Mutations in a minibinder against ribosomal protein bL19

The target was large ribosomal subunit protein bL19 from Cutibacterium acnes.

Target sequence: MSNIIDEIDKASMRDDIPEFRPGDSVKVHVKVVEGSRTRVQVFSGIVISRTGGGVQESFTVRKLSFGTGVERTFPLHSPIIDKIEVDRHGAVRRAKLYYLRGRRGKAAKIKERGSAR

Starting minibinder: DEEVTVGVIIFVDDDGTELILVVWLVNGKLAELTIIIVDKNGKITTKILPIDQEKDTPDGIIEEIRNFLKGVPDKEFVQDFLDFTKDVLKELFQ

Backbone model:
């Protein structure tokens, strides 16, 4: 019984999901059926959570739209996801943190997302 | 038209704990902070802080973040994050 359930779970897991972490900017390409066509809608934002494991793992993406926070939670292995594009942000190491303290404003650069081509 | 700019700064402690500051600007004005803790075991905890510049102060926001971070054991690391975040708030408050 448990072996059969494990086999079904493995068959439901995708191997084309990119690595990403909280704080990454992602574009989640979501398949949507509109009439006789399947179209792709893109939900773009920052990964704020990943929870669960295996086939049940999910992640949450947040953006601001028209002054309102909008969040969507996706099952990581869901077939409605066409693809996930990841734009990984840099990390500030502990030693670099002390450097940035001494150079307020000018050296503590905020990486901007949303101003793009 | 609404222009949204997002900045992400990631602080990494020696034990692998991460504190992530996400800064949201709407039309150039600070609108929200998102604070993410990734502990050394990979557990993720997230705090959403909408900002009302008419009612909020940098010191008040920092105290709210400090309370959220009180479970993080490396207090020097937390203080470094809070000091940086306070500098960001002072720069962005108009």
């Amino acid at each position: 019984m448990s072996n059969i359930i494990d086999e079904i779970d493995k068959a439901s897991m995708r191997d084309d999901i990119p690595e990403f972490r909280p704080g990454d900017s992602v574009k989640v390409h979501v398949k949507v059926v509109e009439g006789s066509r399947t179209r792709v809608q893109v939900f773009s934002g920052i990964v704020i959570s990943r929870t669960g494991g295996g086939v049940q793992e999910s992640f949450t993406v947040r953006k601001l739209s028209f002054g309102t926070g909008v969040e969507r939670t996706f099952p990581l292995h869901s077939p409605i996801i066409d693809k996930i594009e990841v734009d990984r942000h840099g990390a500030v190491r502990r030693a670099k943190l002390y450097y940035l303290r001494g150079r307020r404003g000018k050296a503590a650069k905020i990486k901007e997302r949303g101003s793009a081509r | 038209d609404e222009e949204v700019t997002v900045g992400v700064i990631i602080f990494v402690d020696d034990d692998g704990t991460e504190l992530i500051l996400v800064v949201w600007l709407v039309n150039g004005k600070l609108a929200e902070l998102t604070i993410i803790i990734v502990d050394k075991n990979g557990k993720i905890t997230t705090k959403i802080l909408p900002i009302d510049q008419e009612k909020d102060t940098p010191d008040g926001i920092i105290e709210e973040i400090r309370n959220f971070l009180k479970g993080v054991p490396d207090k020097e690391f937390v203080q470094d994050f809070l000091d940086f975040t306070k500098d960001v708030l002072k720069e962005l408050f108009q």

Every structure and outcome here was computed, and none was measured.

Round 1 combined I10L, F11Y and I36W. Binder Ile36 had rested against target Pro22 and Ile48, Ile10 had grazed target Ala91 and Val92, and Phe11 had no lasting contact. For this variant, binding was expected to be far weaker than the starting design's. No reliable pose emerged. Tryptophan may have been too bulky at position 36, though it was not tested alone.

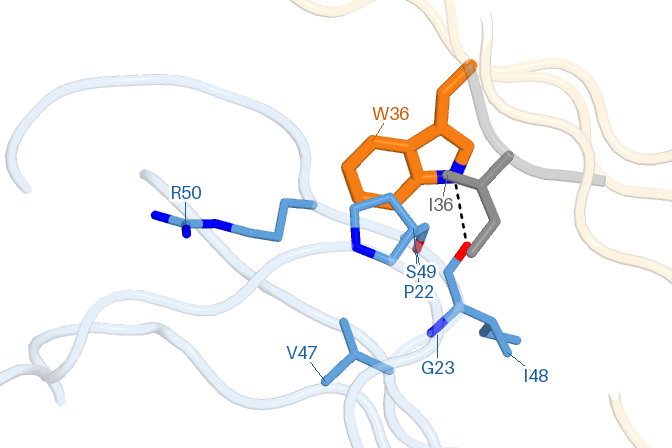
I36W near target Pro22 and Ile48, with the old side chain gray, the new one orange and target residues blue. Throughout, dashed lines are the polar contacts of just the one model drawn; only those that persist from model to model count as bonds in the text.

Round 2 made V8T and I10S in the binder's first strand, where Val8 had touched target Gly23 and Ile10 was marginal. The pair was predicted to strengthen binding and became the running best. Thr8 kept the Gly23 contact and added a hydrogen bond to its backbone, while Ser10 had no steady partner. Threonine offers a hydroxyl on a valine-sized side chain, which plausibly suited this exposed backbone, but the pose also shifted and neither mutation was isolated.

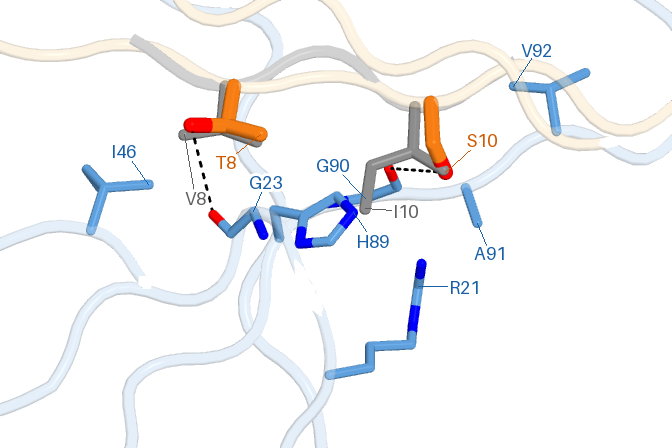
V8T and I10S with target Gly23, Ala91 and Val92.

Round 3 tried S10Q and F84V. Binder Ser10 had been free, and Phe84 had lain against target Tyr98. The predicted binding outlook was strongly negative. Gln10 hydrogen-bonded to target Lys111 and the Lys109 backbone, but Val84 only brushed target Arg104, and packing on target Pro22, Gly23 and Arg62 thinned. The new bonds probably could not repay the lost packing.

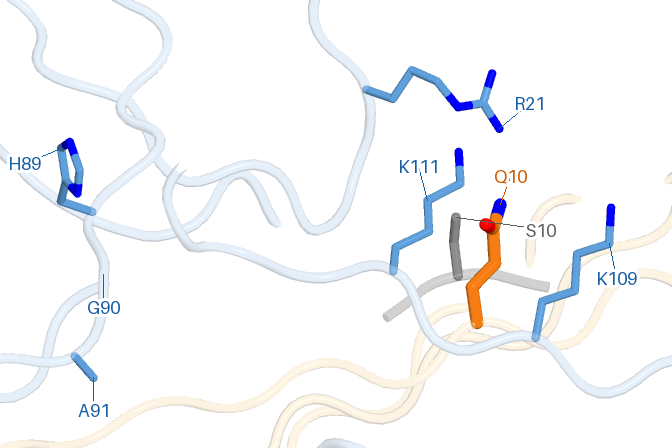
S10Q with target Lys109 and Lys111.

Round 4 introduced I44T, E64K and N67E. Binder Ile44 had touched target Pro22 and Arg50, while the other two, in the first helix, had no steady contacts. Binding was expected to be on par with the running best's. Thr44 still met Pro22 and hydrogen-bonded to target Ser49 and the Arg50 backbone, perhaps an even trade of packing for polar contacts.

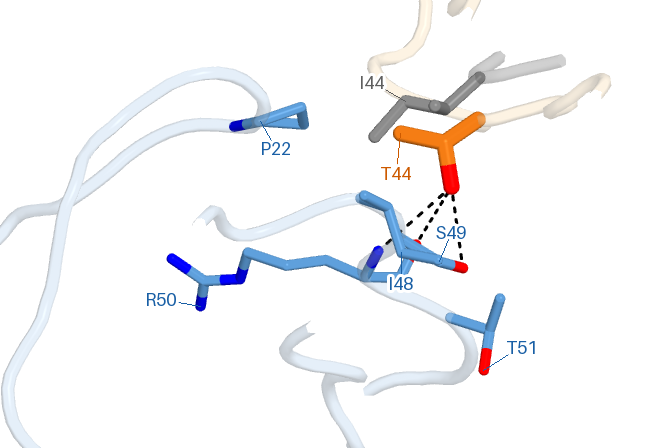
I44T with target Pro22, Ser49 and Arg50.

Round 5 made F11M and E76W, at two binder positions without stable contacts. The pair left predicted binding about unchanged. Trp76 reached target Arg117 and Met11 found no partner, while binder Phe84 left target Tyr98, so gains and losses may have cancelled.

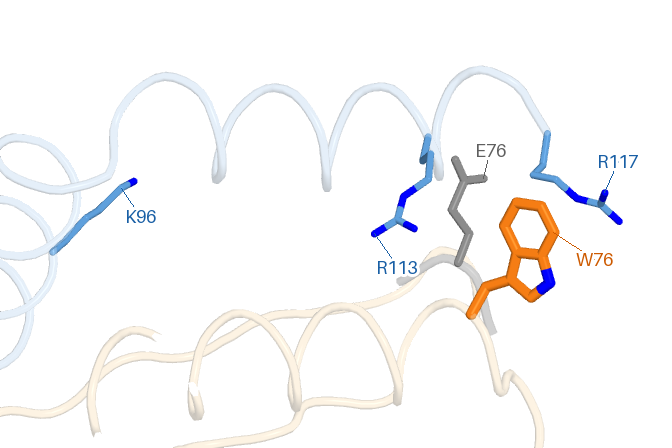
E76W with target Arg113 and Arg117.

Round 6 combined D1S, I9F and T45S. Of these binder residues, only Ile9 had touched the target, at Tyr98. The computed binding outlook was slightly positive, and the variant became the running best. None of the new residues held a steady contact in the shifted pose, so the contacts did not explain the gain.

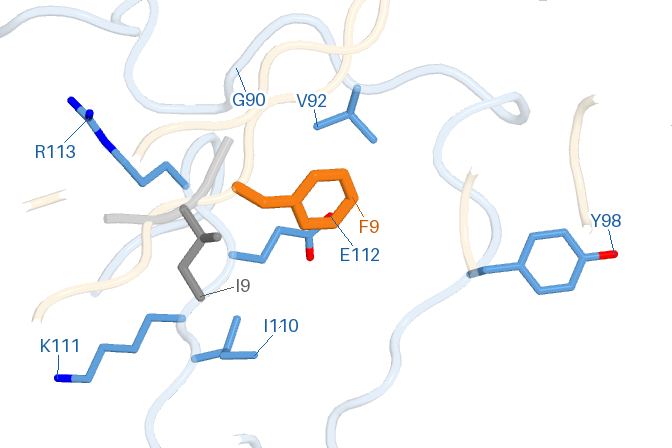
I9F with target Val92, Tyr98 and Ile110.

Round 7 tried S10Y and D80Q. Binder Ser10 now lay against target Arg113, and Asp80 grazed target Ala107. This variant was expected to bind about as well as the running best. Tyr10 hydrogen-bonded to target Gly23 and Asp24, and Gln80 to the backbone of target Tyr98 and Tyr99, while binder Glu2 lost its bond to target Gly67. Interface hydrogen bonds replace bonds to water, which may have limited their value.

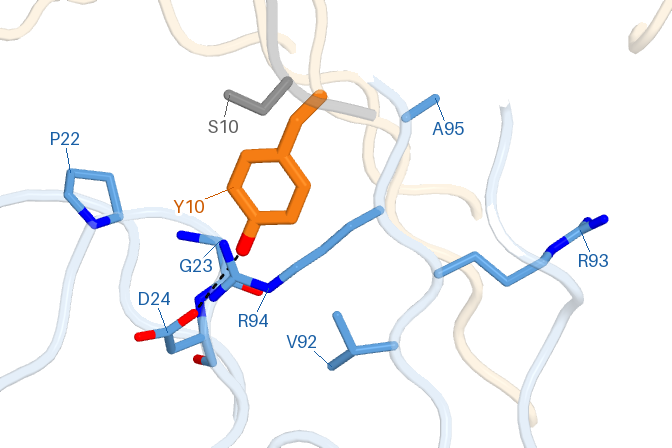
S10Y with target Gly23, Asp24 and Arg94.

Round 8 made T8H and F9H. Binder Thr8 had sat against target Gly23, and Phe9 had no regular partner. The mutations greatly weakened modelled binding. His8 bonded to the backbones of target Gly23 and Gly114, and His9 met target Lys96 and Glu112, but binder Ile44 came off target Pro22. A bond to Gly23 was evidently not enough, and the larger ring may have displaced the binder's sheet.

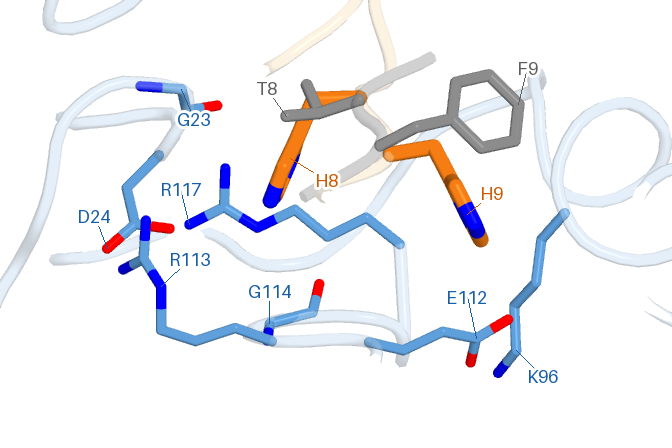
T8H and F9H with target Gly23, Lys96, Glu112 and Gly114.

Round 9 introduced V6S, G7Q and I36Y. Binder Val6 had touched target Ile46, Ile36 had touched target Pro22, and Gly7 had no lasting contact. The predicted outlook for binding was strongly negative, with no trustworthy pose to inspect. As in round 1, an aromatic ring at position 36 may have crowded the interface, although the other two mutations could also have been responsible.

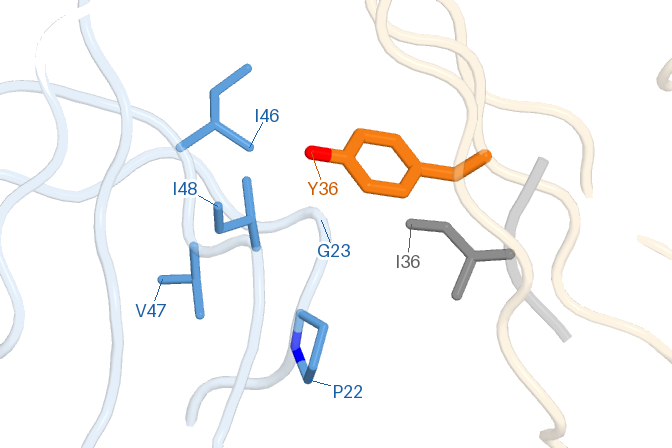
I36Y with target Pro22, Ile46 and Ile48.

Round 10 tried V6Y and F84W, enlarging binder residues that had contacted target Ile46 and Leu100, respectively. Expected binding was level with the running best's. Tyr6 kept Ile46 and bonded to target Ser25 and Ala91, and Trp84 settled against target Tyr98 and Gly102, while binder Trp24 lost target Arg62. Both positions seemed to tolerate large rings without net benefit.

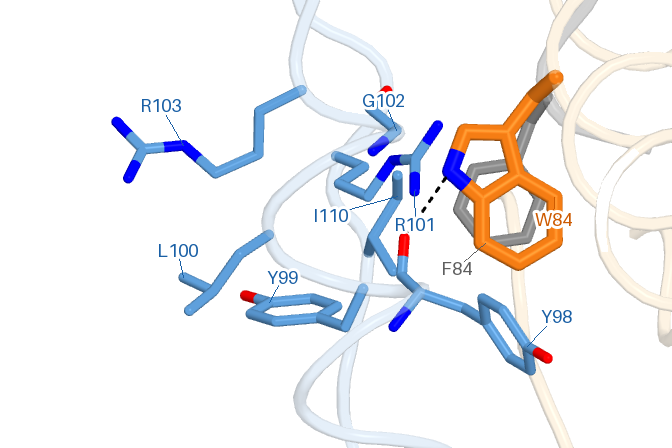
F84W with target Tyr98, Leu100 and Gly102.

Round 11 restored two starting residues with S10I and S45T. Binder Ser10 had touched target Arg113, and Ser45 had been free. The pair was predicted to weaken binding. Ile10 lay against target Lys111 and Arg113 and paired with the Lys111 backbone. These added contacts did not explain the loss, though round 3 had also paired position 10 with this stretch and fared poorly.

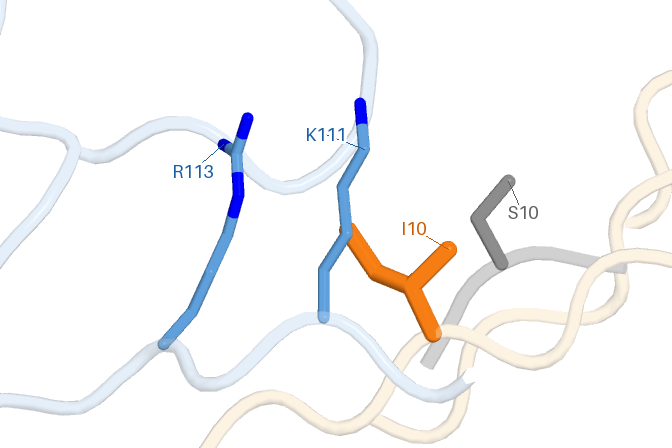
S10I with target Lys111 and Arg113.

Round 12 combined S10Y, I20V and L25K. Binder Ser10 had contacted target Arg113, Ile20 had covered target Pro22, and Leu25 had no steady partner. The computed binding outlook was negative. Tyr10 again bonded to target Gly23 and Asp24, Val20 scarcely reached Pro22, and Lys25 made no stable contact. Since Tyr10 had been tolerated in round 7, the shortened side chain at 20 or the new charge at 25 seemed the likelier cause.

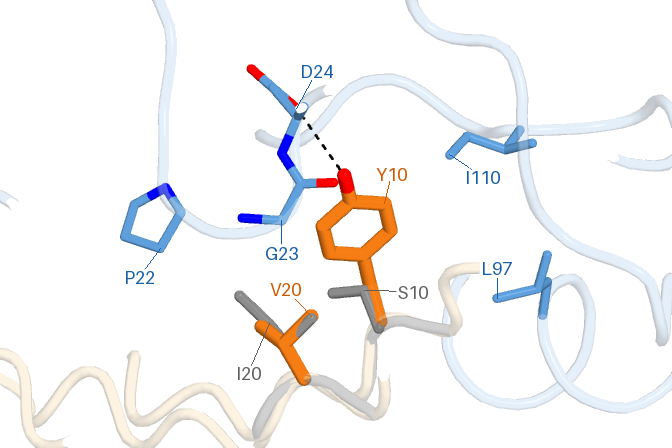
S10Y and I20V with target Pro22, Gly23 and Asp24, the old binder laid onto the new pose.

Round 13 added three charges through G7D, F9K and S10D. Of the old binder residues, only Ser10 had a steady contact, with target Arg113. Binding was expected to match the running best's. Asp7 and Asp10 formed salt bridges with target Arg113 and Arg88, respectively. However, Lys9 sat near target Arg101 and Lys109, and binder Glu18 lost its bridge to target Arg21, so the electrostatic changes probably offset one another.

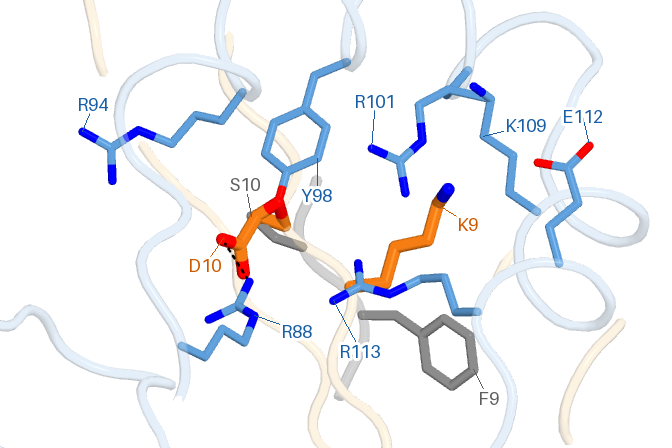
S10D and F9K with target Arg88, Tyr98, Arg101 and Lys109.

Round 14 made T5D and S10R. Binder Thr5 had no lasting contact, and Ser10 had touched target Arg113. The pair strengthened predicted binding and became the running best. Asp5 formed a salt bridge with target Arg94. Arg10 formed another with target Asp24 and bonded to the target Pro22 backbone, despite lying beside the like-charged target Arg21. Matching both charges probably helped, though their shares could not be separated.

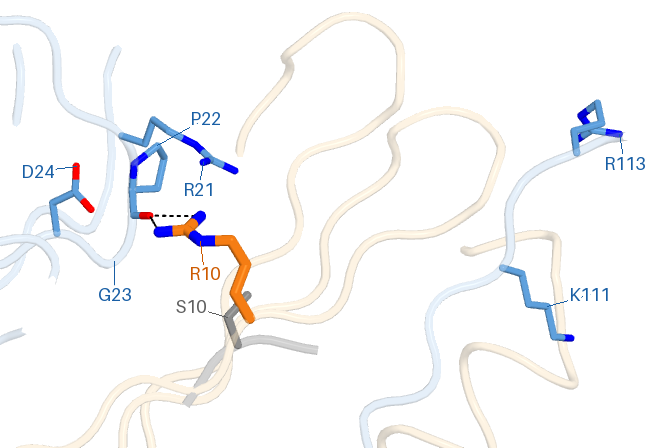
S10R with target Arg21, Pro22 and Asp24.

Round 15 tried T8V, R10V and I44T. Binder Thr8 had bonded to target Gly23, Arg10 to target Pro22 and Asp24, and Ile44 had touched target Pro22, Ser49 and Arg50. The modelled binding outlook was negative. Val8 still touched Gly23, Val10 moved to target Lys111 and Arg113, and Thr44 bonded to Ser49. With I44T tolerated in round 4, the lost polar contacts at 8 and 10 were the likelier cause.

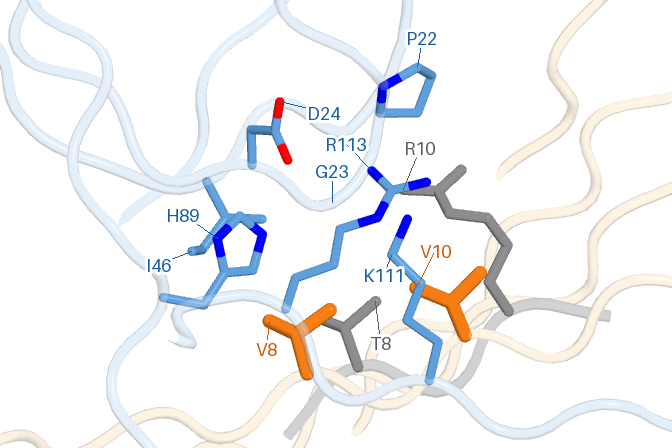
R10V and T8V with target Gly23, Asp24, Lys111 and Arg113.

Round 16 introduced E2N, D87Y and E91Y. Binder Glu2 had bonded to the backbone of target Phe66 and Gly67, Asp87 had formed a salt bridge with target Arg103, and Glu91 had touched target Leu100. Binding was expected to be far weaker than the running best's. Asn2 hardly reached the Phe66 loop, and both tyrosines lay against target Ala107. Removing three acidic side chains facing a basic target probably cost more than the rings supplied.

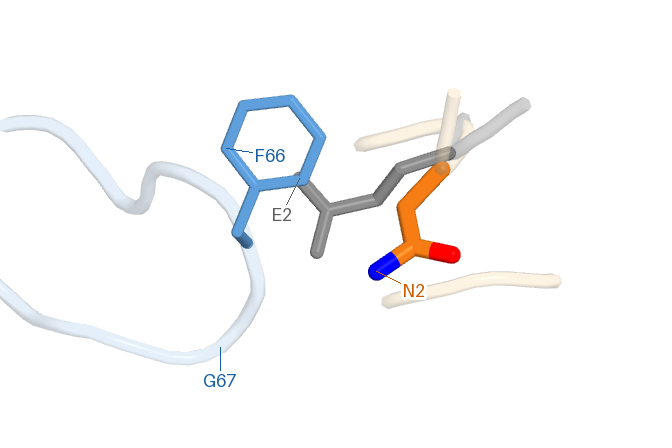
E2N with target Phe66 and Gly67, the old binder laid onto the new pose.

The overall best design came from round 14 and carried D1S, T5D, V8T, I9F, I10R and T45S relative to the start. It was predicted to bind far better than the starting design, with moderate confidence in the modelled interface.

Final sequence: SEEVDVGTFRFVDDDGTELILVVWLVNGKLAELTIIIVDKNGKISTKILPIDQEKDTPDGIIEEIRNFLKGVPDKEFVQDFLDFTKDVLKELFQ

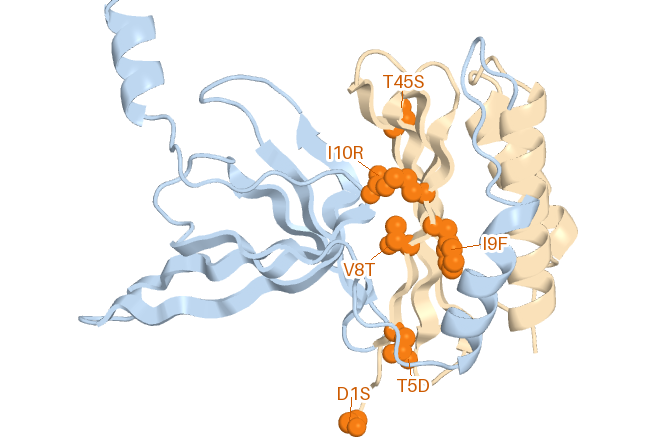
The final complex, with the target pale blue, the binder pale orange and side chains that differ from the start as orange spheres.

Overall, the predictions favored a hydrophobic sheet face, with binder Ile20, Ile36, Val38 and Ile44 around target Pro22, and binder Val6, Val22 and Trp24 on target Ile46. Beside it, they favored a small hydroxyl side chain at binder position 8 for target Gly23 and arginine at 10 for target Asp24. Acidic residues at binder positions 2, 5, 32 and 87 suited the target's Phe66 loop, Arg94, Arg62 and Arg103, respectively, and position 84 fared better when aromatic. Variants with aromatics at 36, histidines at 8 and 9, aliphatic residues at 10, valine at 20 or 84, or the acids at 2, 87 and 91 removed were disfavored, although each of these changes was tested alongside others.